The target was the acyl carrier protein AcpXL from Alphaproteobacteria: MTNTFDKVADIIAETSEIERDTITPESHTIDDLGIDSLDFLDIVFAIDKEFGIKIPLEKWTQEVNDGKATTEEYFVMKNLCAKIDELVAAKAR

The starting design was a 64-residue minibinder: PPIDLSTEELYRLIRYFLKEFEEKGMTEEEIFEEVKEMGLTPKNQKFVMTILKFFIKEYKKKNQ

Here is the predicted structure of the unmutated complex.
């Protein structure tokens, strides 16, 4: 797989006003990059389409809303990409 | 019969309400009441409200 990080970072830069070269594996997409909620939803949709997956955004947001997870677990680039890789692997069977 | 939306349609609905909240001053309470009155399936309603709650909270943190 051509680096999941590169594909996701490209989607973010294409969908929002975020410059591609500011995006690192350690970037928090909400807190560091400041992606607004509307662009974030478009980014999730674009990721689903690019990877042929369904990001379970309801589950992720529910866990954060309930205090069972932090935003970092899902929305820091390296963690987001790891979750995407897991979803891709699950779909491949 | 209850309205059953696709994932894409659910995201468009969420985007609509976030825009109403951020740009047109619709309150969180007004949004949740409108979602409840739409006739969505229970799963769709939960999907919309859970994600809206998250993003409204994040917006308030950054702007209030």

The site was largely helical. Binder helix 1 lay against target Leu38, Leu41, Val44 and Phe45, beside the acidic Asp42. Binder helix 3 followed the target from Leu57 to Asn65 and also reached its Ile30, Phe40 and Phe75. All structures and binding outcomes here were computed rather than measured. Each variant was built on the best design so far, called the reference, and compared with it.

## Variant 1: E8D, F54H, K62I

Following E8D, F54H and K62I, the binder was predicted to bind far more weakly. Binder Phe54 had nestled among target Ile30, Thr61, Val64, Thr71 and Phe75, whereas the smaller, more polar histidine kept only Thr61 and Val64. Asp8 hardly reached target Phe45, and Ile62 gave up lysine's hydrogen bond to the target Ile30 backbone. Poorer burial at position 54 was a likely cause, though not an isolated one.

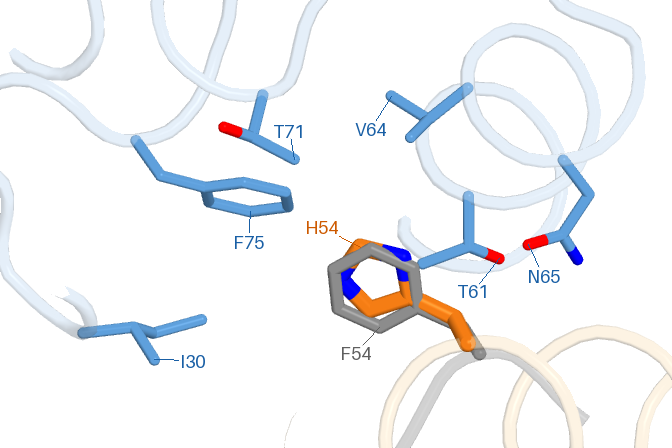
F54H beside target Ile30, Thr61, Val64 and Phe75, with the old side chain gray, the new one orange and target residues blue. Each close-up shows one of several predicted models, with close polar atoms joined by dashes; a bond that most other predictions lack is treated as absent in the text.

## Variant 2: Y11R, K53R, E58D

Predicted affinity for the Y11R, K53R, E58D variant went down. Binder Tyr11 had covered target Val44 and Leu57, but arginine lay against Phe45 instead, plausibly leaving that hydrophobic patch exposed. Arg53 still only grazed target Asn65, and Asp58 kept a negative charge near target Asp31.

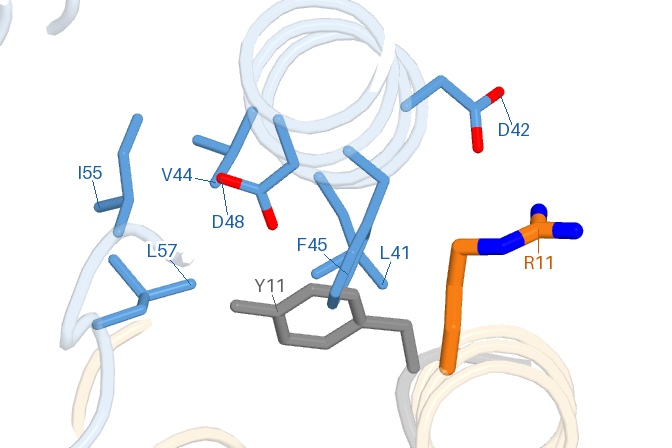
Y11R with target Val44, Phe45 and Leu57.

## Variant 3: L18A, I51V, F54I

With L18A, I51V and F54I, modelled binding came out far weaker than for the reference. The binder could not be placed reliably, so its new contacts were unknown. All three side chains shrank: Leu18 had been marginal to the interface, but Ile51 had rested on target Leu57 and Glu58, and Phe54 had made broad contact. Lost hydrophobic bulk was a reasonable inference.

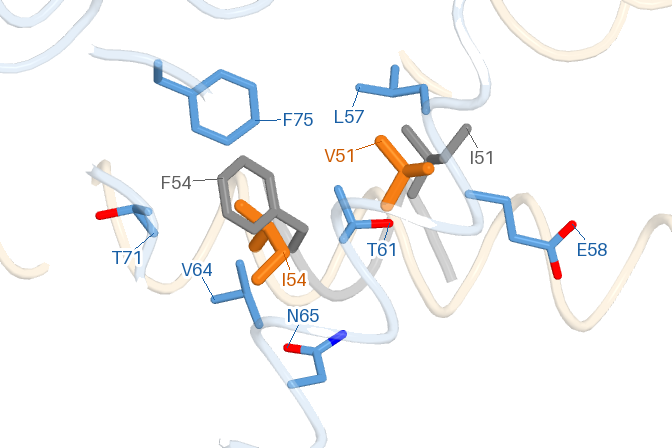
F54I and I51V with target Leu57, Glu58, Thr61 and Phe75.

## Variant 4: R15F, K46Y, F47W

The R15F, K46Y and F47W replacements severely compromised predicted affinity. Salt bridges from binder Arg15 to target Asp42 and from binder Lys46 to target Glu58 disappeared. The new rings still met target Leu38, Gln62 and Glu58, respectively, but apparently could not substitute for charge pairing on this acidic surface.

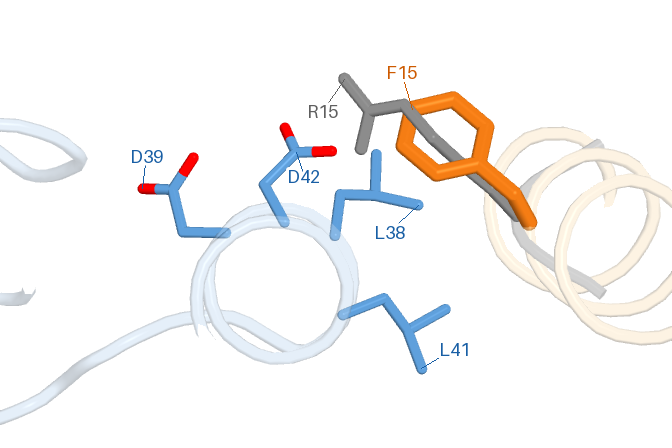
R15F with target Leu38, Asp39, Leu41 and Asp42.

## Variant 5: I51R

Following I51R alone, the binder was expected to bind far more weakly. No dependable arrangement of the complex emerged. Isoleucine had fitted against target Leu57 and Glu58, and although arginine might seem a good partner for that glutamate, the position probably needed a compact nonpolar group.

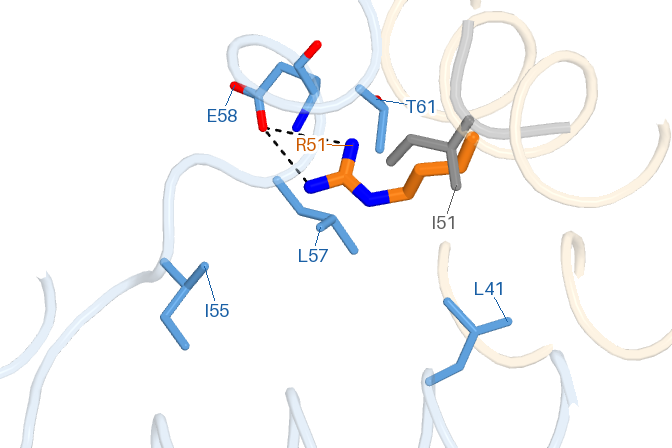
I51R with target Leu41, Leu57, Glu58 and Thr61.

## Variant 6: E8I

Predicted affinity for the E8I variant stayed about the same. Glutamate and isoleucine both leaned on target Phe45, suggesting that this contact needed some aliphatic surface and cared little about charge. The replacement was not kept.

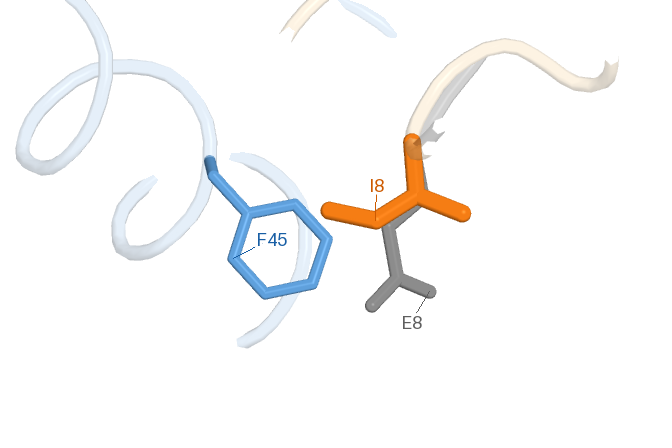
E8I with target Phe45.

## Variant 7: F21Y, K43E, F47E

With F21Y, K43E and F47E, computed binding came out about equal to the reference. Binder positions 21 and 43 made no lasting target contact before or after. Glu47 lay against target Glu58 as phenylalanine had, despite the like charge, and new contacts from binder Thr7 and Tyr11 to target Phe45 may have offset any repulsion. The starting design remained the reference.

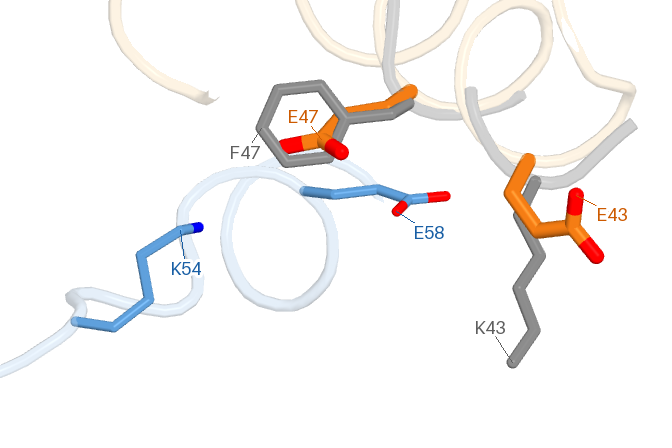
F47E and K43E with target Lys54 and Glu58.

## Variant 8: F54K

The F54K replacement sharply reduced predicted affinity. The binder no longer settled into a trustworthy position. This single change showed the importance of Phe54, presumably because a flexible, charged lysine could not replace a ring among target Ile30, Val64 and Phe75.

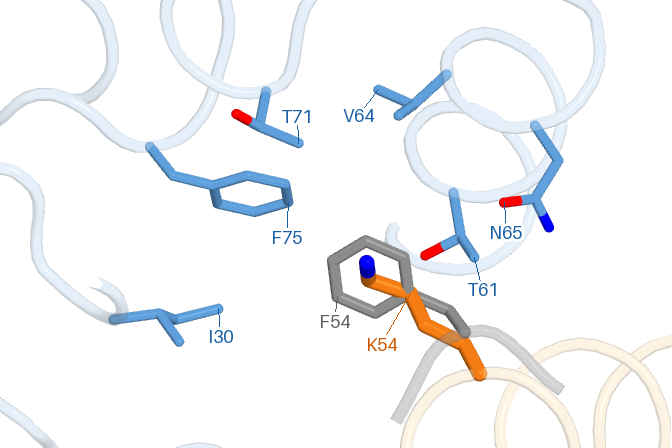
F54K with target Ile30, Thr61, Val64 and Phe75.

## Variant 9: R15K

Following R15K, the binder was predicted to bind more strongly. Lysine preserved the salt bridge to target Asp42 and the contact with Leu38, and added Leu41. Its slimmer end perhaps let it lie closer to those leucines while still pairing its charge. Binder Tyr11 also gained target Phe45, and binder Lys53 gained target Asn65. This variant became the reference.

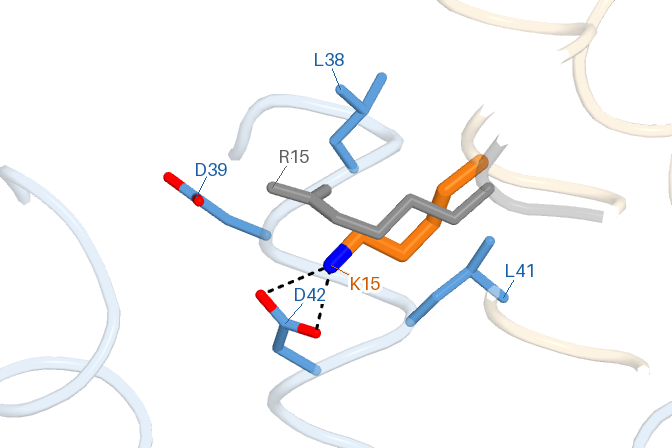
R15K with target Leu38, Leu41 and Asp42.

## Variant 10: T50S, F54Y, K62H

Predicted affinity for the T50S, F54Y, K62H variant fell. Tyr54 retained phenylalanine's partners, Ser50 traded packing against target Thr61 for a backbone hydrogen bond, and His62 lost the hydrogen bond to target Ile30. Binder Lys46 also let go of target Glu58 and Gln62, so the cost may have been spread along helix 3.

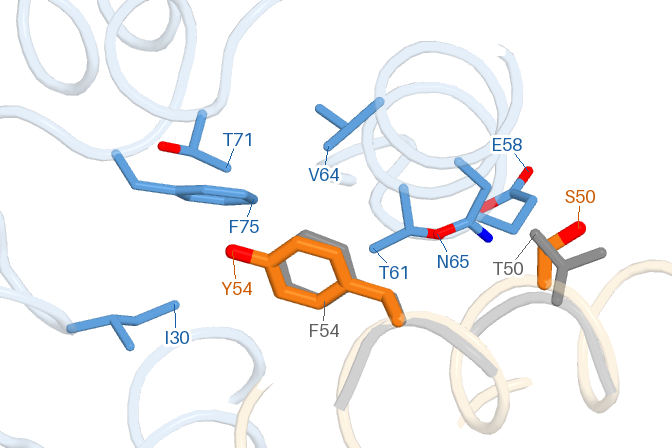
F54Y and T50S with target Ile30, Glu58, Thr61 and Asn65.

## Variant 11: K19R, F47E, K57N

With K19R, F47E and K57N, modelled binding came out stronger than for the reference. Arg19 settled onto target Leu38, which lysine had only brushed, and binder Thr7 picked up target Phe45. Asn57 just reached target Asn65, while Glu47 again sat beside target Glu58. Better helix 1 packing was a possible explanation, but no replacement could be credited alone. All three were carried forward.

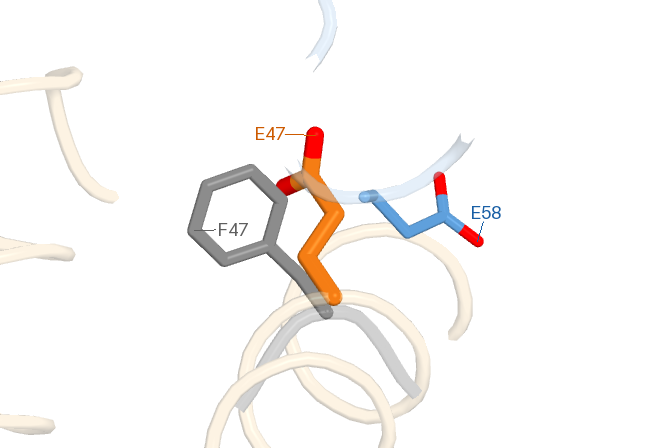
F47E with target Glu58.

## Variant 12: T7Y, Y11W, K62L

The T7Y, Y11W and K62L replacements greatly compromised computed affinity. Tyr7 hydrogen-bonded to target Asp48, where threonine had bonded to Lys54. Trp11 lost target Phe45, binder Ile14 lost target Leu41, and position 62 stayed peripheral. Two larger side chains a turn apart may have disturbed the seating of helix 1, though these modest changes did not fully explain so large a drop.

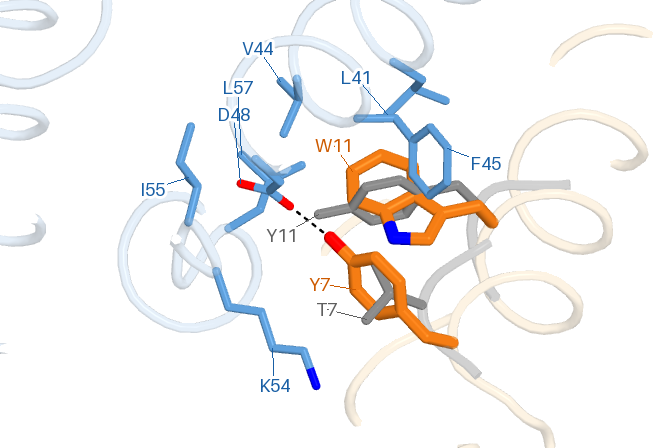
Y11W and T7Y with target Leu41, Phe45, Asp48 and Lys54.

## Variant 13: E8D, R19I, F55Y

Following E8D, R19I and F55Y, the binder was expected to bind more weakly. Asp8 and Ile19 kept their respective target partners, Phe45 and Leu38. Tyr55, however, held only target Ser37, losing Phe40 and Leu41, perhaps because its hydroxyl suited that nonpolar surface poorly.

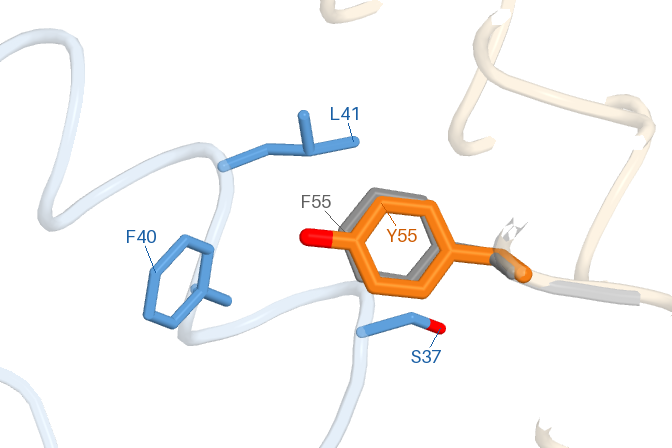
F55Y with target Ser37, Phe40 and Leu41.

## Variant 14: E8Y, Y11K, K15F

Predicted affinity for the E8Y, Y11K, K15F variant dropped steeply. Phe15 kept its leucine contacts but lost the salt bridge to target Asp42. Lys11 took over that bridge while abandoning target Leu41, Val44 and Leu57, and Tyr8 came away from target Phe45. Relocating the charge apparently could not make up for the lost packing.

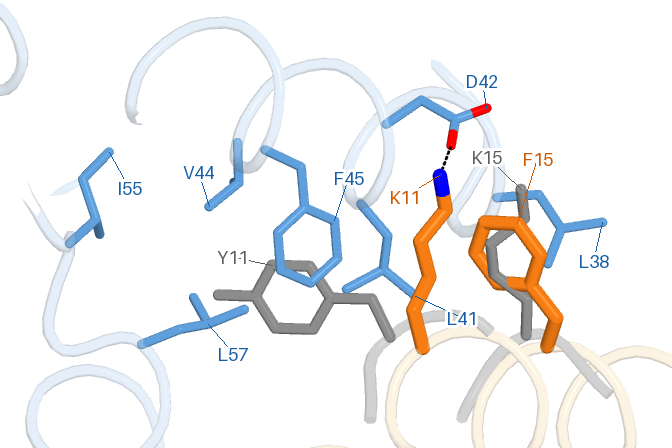
Y11K and K15F with target Leu41, Asp42, Val44 and Leu57.

## Variant 15: L18G, R19K, F54Y

With L18G, R19K and F54Y, computed binding came out weaker than for the reference. Tyr54 added a hydrogen bond to target Thr71, and binder Lys19 and Lys15 gained salt bridges to target Asp36 and Asp39. Against that, Gly18 nearly lost target Leu38, and binder Glu22 lost its hydrogen bond to target Ser37. Glycine may also have loosened helix 1.

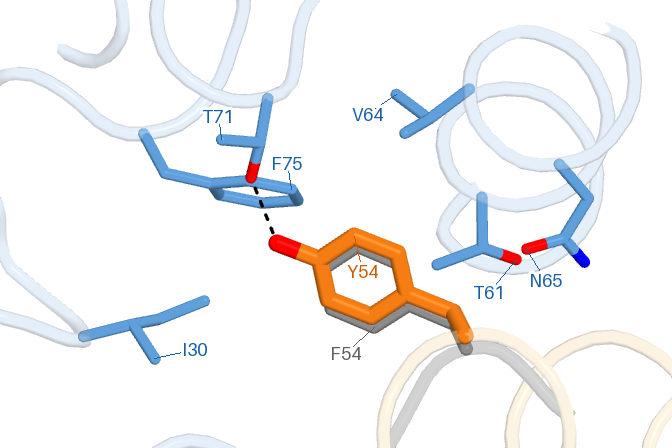
F54Y with target Ile30, Val64, Thr71 and Phe75.

## Variant 16: P1G, K53L, E58Q

The P1G, K53L and E58Q replacements boosted predicted affinity. Binder Glu58 had held a negative charge near target Asp31, whereas neutral glutamine merely skimmed that region. Leu53 maintained the contact with target Asn65, and position 1 stayed out of the interface. Relief of repulsion was plausible, though not tested alone. This variant became the reference.

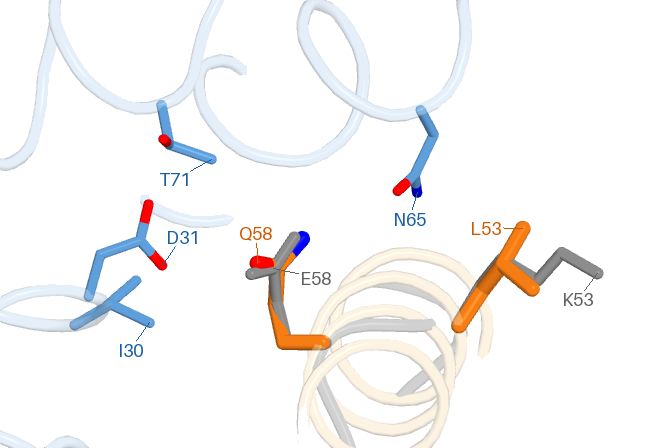
E58Q and K53L with target Ile30, Asp31, Asn65 and Thr71.

## Variant 17: T7Q, I14L, F17Y

Following T7Q, I14L and F17Y, the binder was predicted to bind about as strongly as before. Position 7 shifted from target Phe45 to Lys54, Leu14 kept target Leu41, and position 17 still had no stable partner. Binder Tyr11 lost target Leu57 and binder Thr50 lost target Thr61, at no evident net cost. These replacements were not kept.

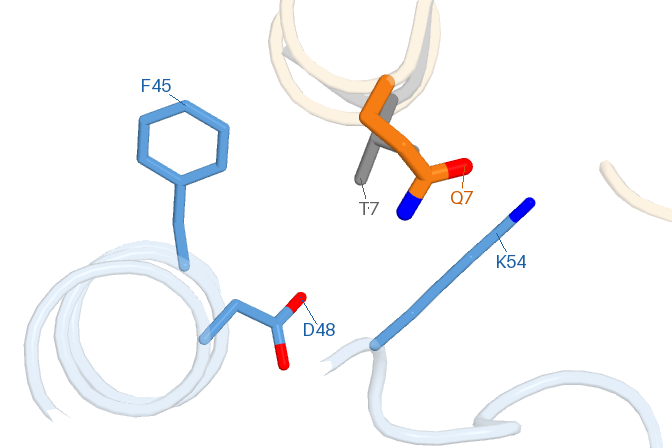
T7Q with target Phe45, Asp48 and Lys54.

## The final design

Variant 16 was the best overall, carrying P1G, R15K, K19R, F47E, K53L, K57N and E58Q, and its predicted binding was far stronger than that of the starting design.

Its sequence was: GPIDLSTEELYRLIKYFLREFEEKGMTEEEIFEEVKEMGLTPKNQKEVMTILLFFINQYKKKNQ

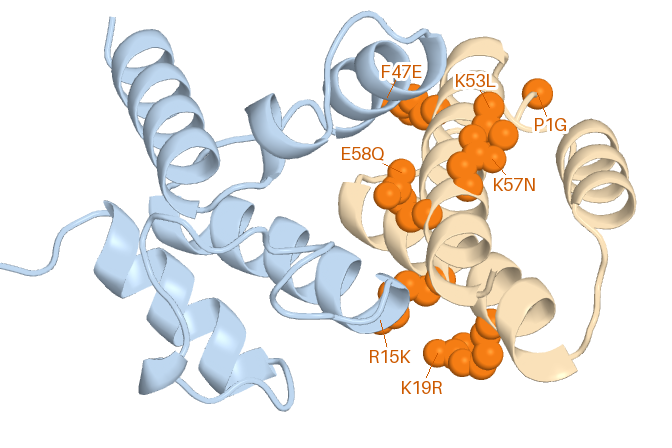
The whole final complex, with the target pale blue, the binder pale orange and side chains that differ from the start as orange spheres.

## What the predictions favored

On binder helix 3, the predictions favored a nonpolar core: Ile51 against target Leu57, and Phe54 among target Ile30, Val64 and Phe75. A positive charge at either position was enough to disrupt the modelled complex. Combined replacements also pointed, less directly, to keeping binder Phe55 against target Phe40 and Leu41, and binder Tyr11 across target Leu41, Val44, Phe45 and Leu57.

Around that core, the favored design paired binder Lys15 with target Asp42 and binder Lys46 with target Glu58, laid Arg19 on target Leu38, and placed neutral Gln58 near target Asp31. The binder tolerated isoleucine at position 8 and glutamate at 47. The predictions disfavored variants that shrank the core side chains or made them more polar, added bulk at positions 7 and 11 together, or exchanged the salt-bridging residues for aromatics. Extra hydrogen bonds and salt bridges did not rescue the variants that gained them while giving up packing.